Student: How can a small helical binder grip a surface that mixes oily side chains with acidic ones and exposed backbone?

Tutor: It has to cover the oily parts while giving polar groups partners or leaving them in water. The target here is a DUF2384 domain-containing protein from Rhodohalobacter sp. SW132. All structures and effects are computed, not measured.

Student: The target sequence is: MLMSEYPSNNIFRDAGVAYVSQNEAEKVKMVRAGLLKESIEKLSEITSISVKDLVTVLPVSERQFNRYDSNTRLKKDLSEHVLIIADVLLKGTDVFGSPEKFKTWVFTPNTALGSEKPFTLLDTSFGAALVTDLLGRIEHGVYS

The starting binder is: SLREEIRRLEREARRALNRERLTMRLIKWAKRKGRIGEEEYREYIAFARALYEEYLRLVAELREARRRL

Computed backbone of the complex, before any changes:
């Protein structure tokens, strides 16, 4: 599919949470340039997960986050983690077919994850990988 | 098998409709926040229509597969 038909101002691309597939090379460039703070607002809007909740799994304090302007470029470590959780969250909405259904699941303690909420595991790349694996199994009818 | 094809089409249709919904959320957010003007809004809506057409195509394939079952 050629994506040259996108409007010149691609709101999906700047967020790092675009529905357009992104390869690892593009993610490296985005992280080095720094995502805009508003990328987190975009993620909140499309997933229905509050900004406050999203910040709990990001390497930034709520106080520091609230000091940023919407057009602030985020540091490399924060930008990278936003992309990590965005990939998981968007996959989750696809698997459940609804951001609302996924939100309920991701905040519900899950025995497959040692009775932790899947959401709380997103604070590390290792936890994000565990949630991604579980979502893959749910998608193909292995777990619930 | 035909039953496996039906389950695959169901997943794909669900994903396609979800993607159209998320796209619309972001478009409306961007318009509300003043990030895009009226012309850009119309262009993004046309893109969202393409996502909905993909969903409709999958639904048609699913109906045909179920008819054969």
């Amino acid at each position: 599919m050629l994506m040259s038909e996108y409007p010149s101002n691609n709101i999906f691309r700047d967020a790092g949470v675009a529905y357009v597939s992104q390869n690892e090379a593009e993610k490296v460039k985005m992280v080095r340039a720094g995502l805009l703070k508003e990328s987190i607002e975009k993620l909140s809007e499309i997933t229905s997960i509050s900004v406050k909740d999203l910040v709990t799994v990001l390497p930034v304090s709520e106080r520091q986050f609230n000091r940023y302007d919407s057009n602030t470029r985020l540091k490399k470590d924060l930008s990278e983690h936003v992309l990590i959780i965005a990939d998981v969250l968007l996959k989750g909405t696809d698997v459940f077919g609804s951001p609302e259904k996924f939100k309920t699941w991701v905040f519900t303690p899950n025995t497959a994850l040692g009775s932790e909420k899947p959401f709380t595991l997103l604070d590390t790349s290792f936890g994000a990988a565990l949630v991604t694996d579980l979502l893959g199994r749910i998608e193909h009818g292995v777990y619930s | 098998s035909l039953r496996e094809e039906i389950r695959r089409l169901e997943r794909e249709a669900r994903r396609a409709l979800n993607r159209e919904r998320l796209t619309m959320r972001l478009i409306k957010w961007a318009k509300r926040k003043g990030r895009i003007g009226e012309e850009e809004y119309r262009e993004y809506i046309a893109f969202a229509r393409a996502l909905y057409e993909e969903y409709l195509r999958l639904v048609a394939e699913l109906r045909e597969a179920r008819r054969r079952l």

Replacements are always in the binder, and the residues they touch are the target's. Round one makes R15K, L26A and Y44N. Arg15 pairs with Glu139, Leu26 packs against Ile11, Phe12, Lys42 and Ile46, and Tyr44 hydrogen-bonds to the backbone from Asn9 to Ile11. Is affinity likely to rise or fall?

Tutor: Neither; predicted affinity holds, so the start remains the working design. Lys15 loses the salt bridge, Ala26 keeps Ile11 and Ile46, and Asn44 only grazes the target. The lost contacts seem dispensable.

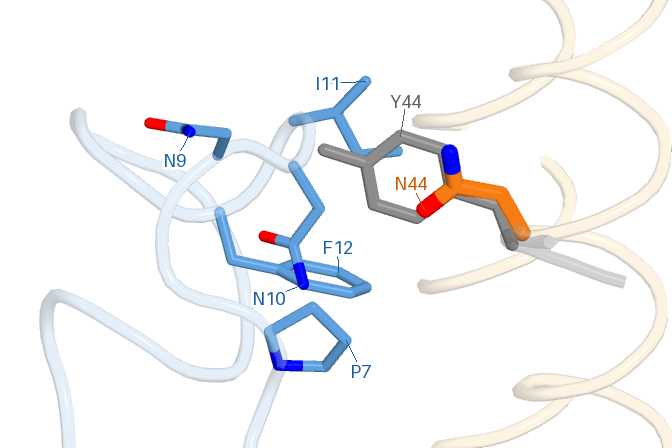
Y44N near target Asn9 to Phe12, with the old side chain gray, the new one orange and target residues blue. In every panel, a dashed line is a polar contact in that particular model; some don't hold up in repeat predictions, and the text doesn't count them.

Student: Would R19E, T23N and Y44F mature affinity? Arg19 pairs with Asp94, Thr23 touches Phe12 and Tyr19, and Tyr44 holds that backbone.

Tutor: No, predicted affinity erodes sharply. Asn23 meets Tyr6, while Glu19 and Phe44 have no lasting contact. Placing an acid near Asp94 is a plausible cause.

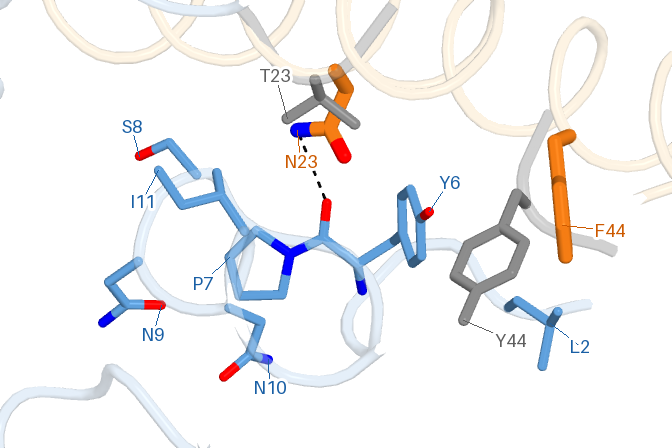
Y44F and T23N near target Tyr6, Pro7 and Ile11.

Student: Keep or cut R15Y, N18R and Y44T? Arg15 and Tyr44 sit as before, and Asn18 hydrogen-bonds to Thr93 and Asp94.

Tutor: Cut; modelled binding is far worse. The binder shifts, with Tyr15 reaching Ser21, Arg18 reaching Gln22 and Thr44 bonding to Asn9. Arginine may be too long for Asn18's niche.

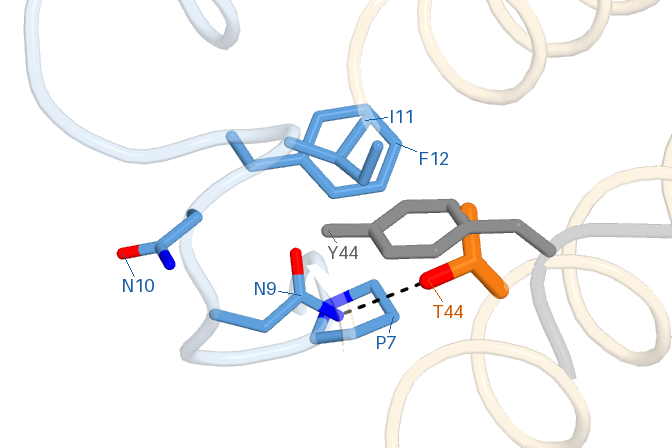
Y44T near target Asn9, Ile11 and Phe12.

Student: Do R21I, W29F and V59A improve binding? Arg21 brushes Gly97, Trp29 lies on Glu38, Lys42 and Glu45, and Val59 is off the interface.

Tutor: Yes, a predicted improvement, and this becomes the working design. Ile21 packs on Pro99, Phe29 adds Glu41, and Ala59 stays away. Better nonpolar packing may explain it, though no replacement is isolated.

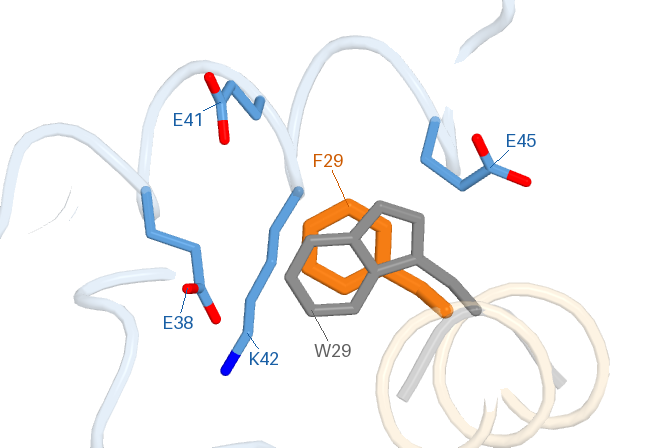
W29F against target Glu38, Glu41, Lys42 and Glu45.

Student: Assess R25Y, L26F and E54M. Arg25 bonds to Ile46's backbone, Ser48 and Glu100, Leu26 touches Phe12, Lys42 and Ile46, and Glu54 has no partner.

Tutor: A large loss of affinity is likely, and no reliable placement emerges. Tyrosine probably cannot reproduce arginine's polar network, and Phe26 may crowd its site.

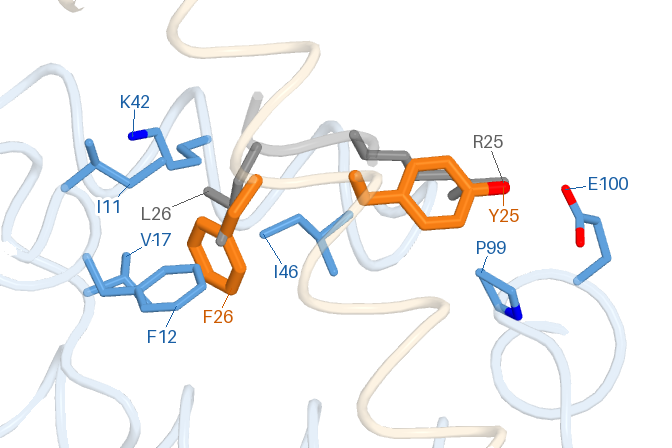
R25Y and L26F near target Phe12, Ile46 and Glu100.

Student: Are L26H, A30S and R35Q affinity-maturing? Leu26 is in that same site, Ala30 touches Ile11, and Arg35 pairs with Glu38.

Tutor: No, computed affinity drops steeply, and the binding position is uncertain. Histidine and serine presumably bring unwelcome polarity to an oily patch.

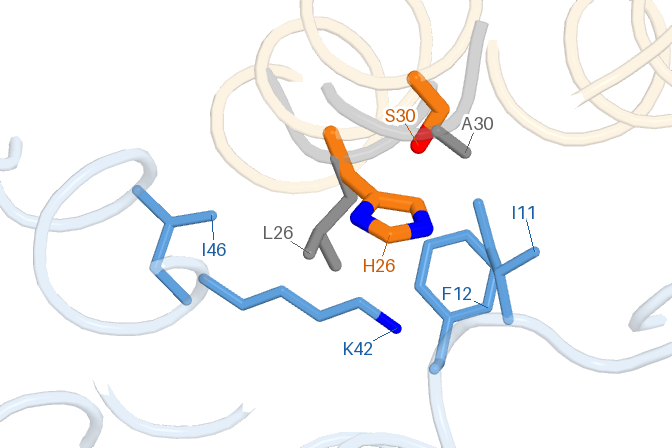
L26H and A30S, overlaid on the earlier pose, near target Ile11, Phe12 and Ile46.

Student: Your call on R19I, F29Q and E54L? Arg19 contacts Tyr19 and Asp94, Phe29 covers Lys42 and nearby glutamates, and Glu54 is free.

Tutor: Cut; predicted binding is much worse, with no trustworthy docking. Losing the salt bridge, the flat ring or both could be responsible.

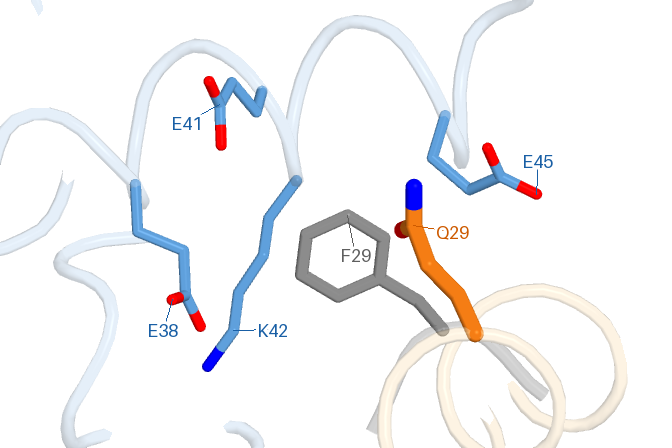
F29Q, overlaid on the earlier pose, near target Glu38, Glu41, Lys42 and Glu45.

Student: Are R15Y, K33H and Y44H an improvement? Arg15 now pairs with Asp94, Lys33 grazes Glu41, and Tyr44 packs on Pro7, Ile11 and Phe12.

Tutor: No, a large predicted regression. Tyr15 bonds to Glu139, His33 loses touch, and His44 bonds to Tyr6. Since lysine is tolerated at binder position 15, its lost charge may matter.

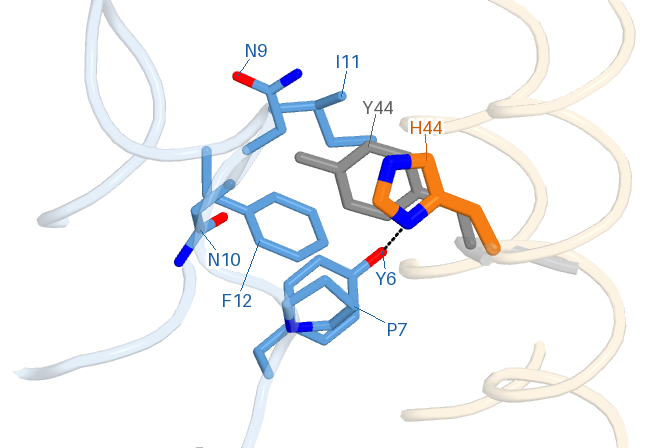
Y44H near target Tyr6, Pro7 and Ile11.

Student: Gain or loss for L26Y, E43L and R57F? Leu26 sits between Phe12 and Ile46, Glu43 touches Pro7, and Arg57 makes no stable contact.

Tutor: A heavy predicted loss, leaving the complex poorly defined. Every ring at binder position 26 accompanies a steep drop while alanine does not, suggesting limited room.

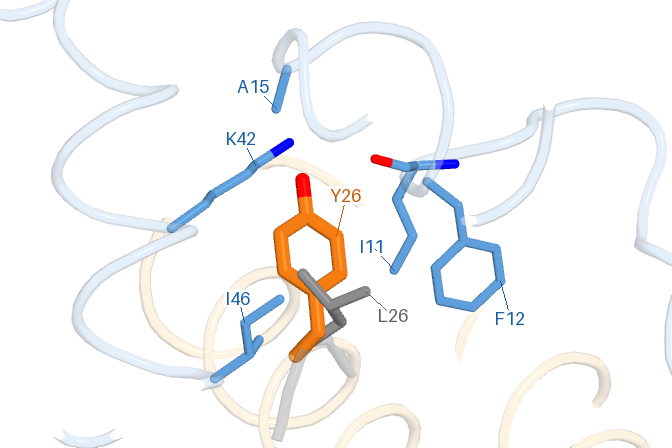
L26Y, overlaid on the earlier pose, near target Phe12, Lys42 and Ile46.

Student: Would L22P, F29L and E43K mature affinity? Leu22 packs on Tyr19, Ile46 and Pro99, Phe29 covers Lys42, and Glu43 meets Pro7.

Tutor: No, modelled affinity erodes badly, and no convincing arrangement appears. Proline probably disrupts the binder's first helix, which carries most of the interface.

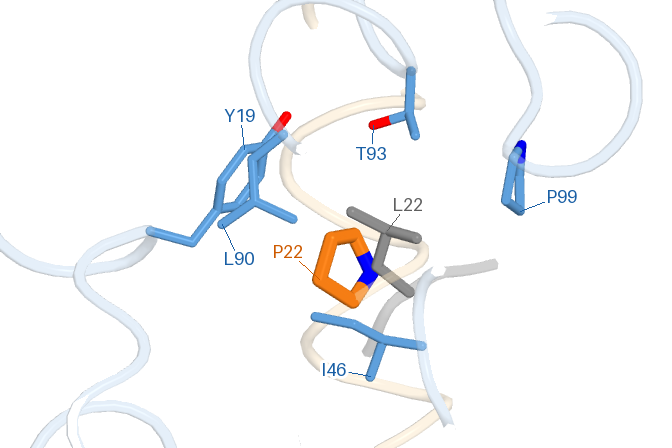
L22P, overlaid on the earlier pose, near target Tyr19, Ile46 and Pro99.

Student: Keep or cut N18K, A30L and R32M? Asn18 bonds to Thr93 and Asp94, Ala30 touches Ile11, and Arg32 pairs with Glu45.

Tutor: Cut; expected binding falls greatly, and the placement is unreliable. Like arginine, lysine may overshoot Asn18's close partners, and methionine cannot form a salt bridge.

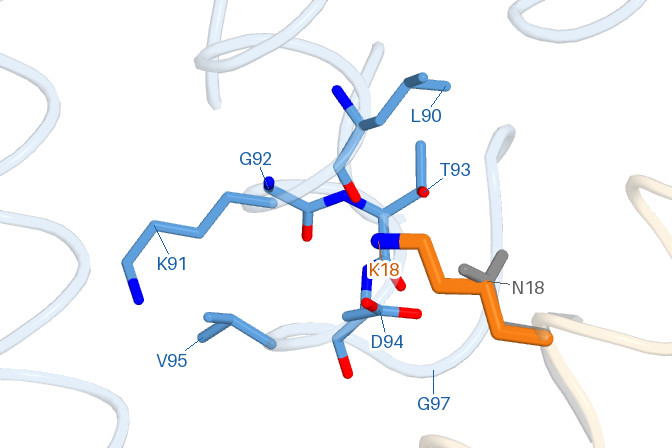
N18K, overlaid on the earlier pose, near target Thr93, Asp94 and Gly97.

Student: Do T23V, A30L and R35E improve things? Thr23 touches Phe12, Ala30 touches Ile11, and Arg35 pairs with Glu38.

Tutor: No, predicted binding is about level, so the working design stays. Val23 and Leu30 keep those contacts, making A30L an unlikely sole culprit in the previous round. Glu35 lies near Glu38 but pairs with Lys42, perhaps offsetting the repulsion.

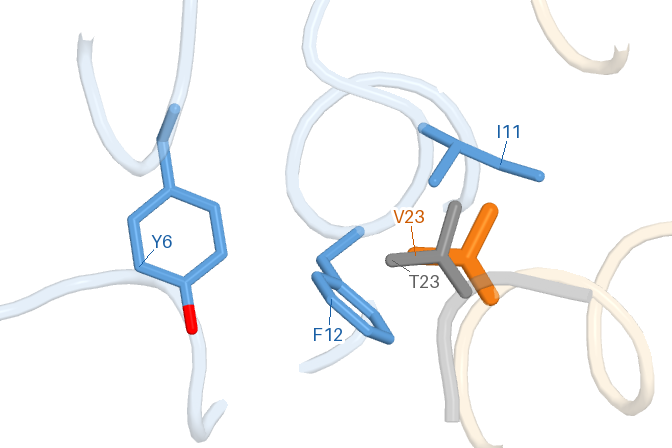
T23V near target Tyr6, Ile11 and Phe12.

Student: Assess R15Q, R19W and A30Q. Both arginines pair with Asp94, and Ala30 rests on Ile11.

Tutor: Affinity is likely to fall a long way. Gln15 hydrogen-bonds to Asp94, Trp19 packs on Phe12 and Val20, and Gln30 keeps Ile11. These contacts apparently cannot make up for the salt bridges.

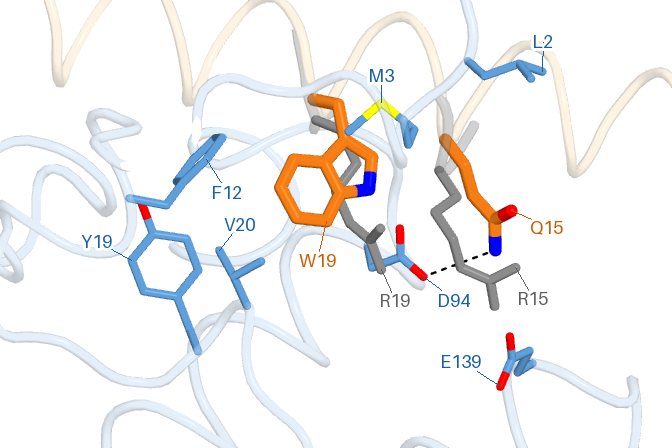
R19W and R15Q near target Phe12, Val20 and Asp94.

Student: Are L17N, L22V and F47Y affinity-maturing? Leu17 has no partner, Leu22 touches Tyr19, Ile46 and Pro99, and Phe47 packs on Glu5, Tyr6, Pro7 and Phe12.

Tutor: Yes, predicted affinity rises, and this is the new working design. Asn17 bonds to Gly97's backbone and Tyr47 to Leu2's, while Val22 keeps Tyr19 and Ile46. Binder Asn18 also gains a backbone bond with Gly97. Satisfying exposed backbone may be the benefit, but the credit cannot be divided.

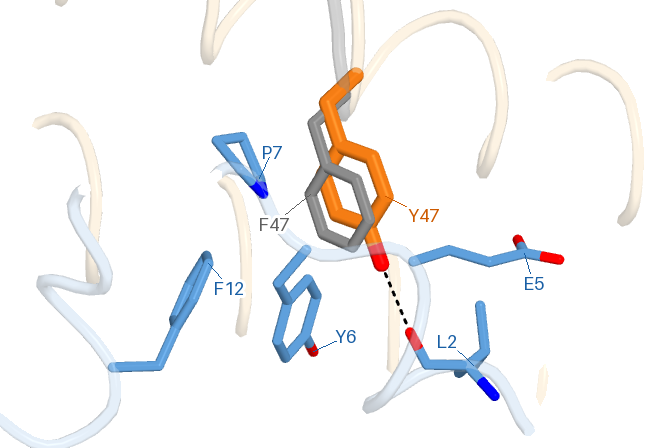
F47Y near target Leu2, Tyr6 and Pro7.

Student: Your call on R15K, Y44N and A50L? Arg15 pairs with Glu139, Tyr44 bonds to the backbone of Asn9 and Ile11, and Ala50 is off the interface.

Tutor: Indifferent; modelled binding is flat, and nothing is carried forward. Lys15 still touches Asp94, Asn44 skims Ile11 and Phe12, and Leu50 finds no partner. Tyr44's bonds again look optional.

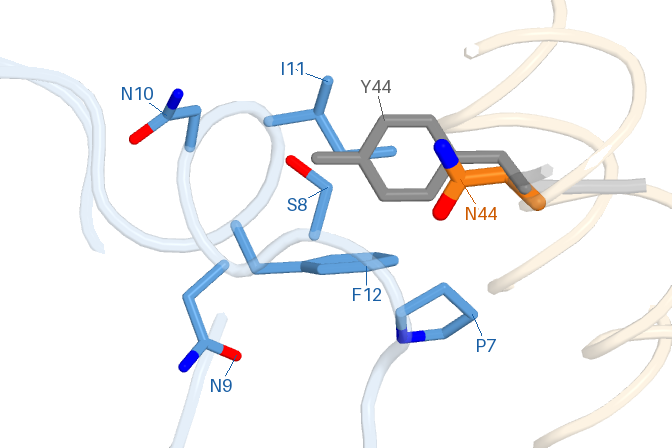
Y44N near target Asn9, Ile11 and Phe12.

Student: Do R15K, L26A and Y44N improve this working design? Arg15 and Tyr44 sit as just described, and Leu26 touches Phe12, Tyr19, Lys42 and Ile46.

Tutor: No, predicted binding is neither better nor worse, so they are dropped. Lys15 keeps Asp94, Ala26 keeps Phe12 and Ile46, and Asn44 touches Pro7. The contacts don't explain why so much trimming costs so little.

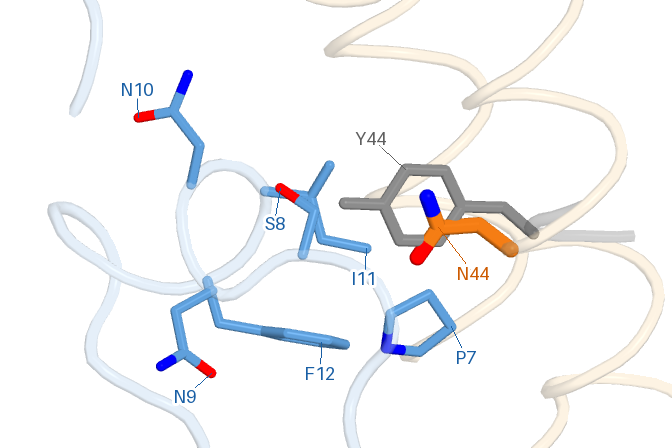
Y44N near target Pro7, Ile11 and Phe12.

Student: Gain or loss for N18L, F29K and Y47H? Asn18 bonds to Thr93, Asp94 and Gly97, Phe29 covers Lys42 and its neighbours, and Tyr47 bonds to Leu2.

Tutor: A large predicted loss, without a dependable binding position. Leucine's side chain cannot hydrogen-bond, and Lys29 might repel target Lys42.

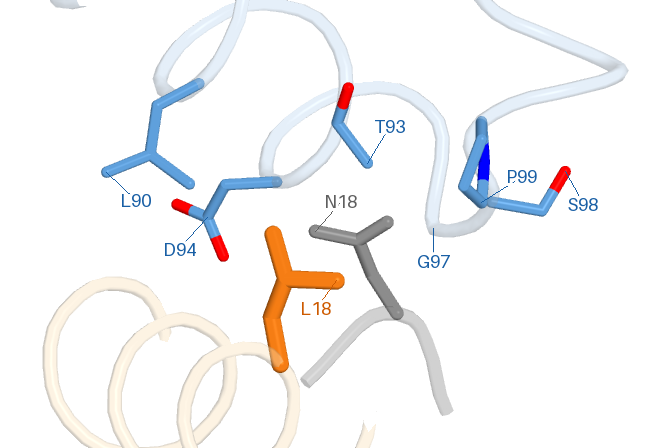
N18L, overlaid on the earlier pose, near target Thr93, Asp94 and Gly97.

Student: Which design comes out best?

Tutor: The one carrying R21I, W29F, V59A, L17N, L22V and F47Y, which is predicted to bind better than the start: SLREEIRRLEREARRANNREIVTMRLIKFAKRKGRIGEEEYREYIAYARALYEEYLRLAAELREARRRL

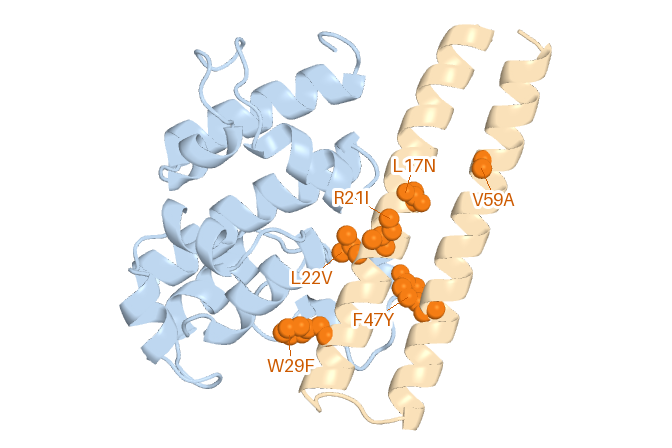
The final complex, with the target pale blue, the binder pale orange and changed side chains as orange spheres.

Student: So what does this target want?

Tutor: Replacements come in groups, so each assignment is an inference. The predictions favor a compact polar Asn18 against target Thr93 and Asp94, positive charge at binder positions 15 and 19, Arg25 reaching target Glu100, and an aromatic ring at binder position 29 over target Lys42. They favor modest aliphatic side chains at binder positions 21, 22 and 26 against target Pro99, Ile46 and Phe12, with Asn17 and Tyr47 bonding to target backbone. Binder positions 23, 30, 35 and 44 allow some latitude. The predictions disfavor rings at 26, proline in the first helix, longer or oily side chains at 18, and giving up the positive charges facing target Asp94.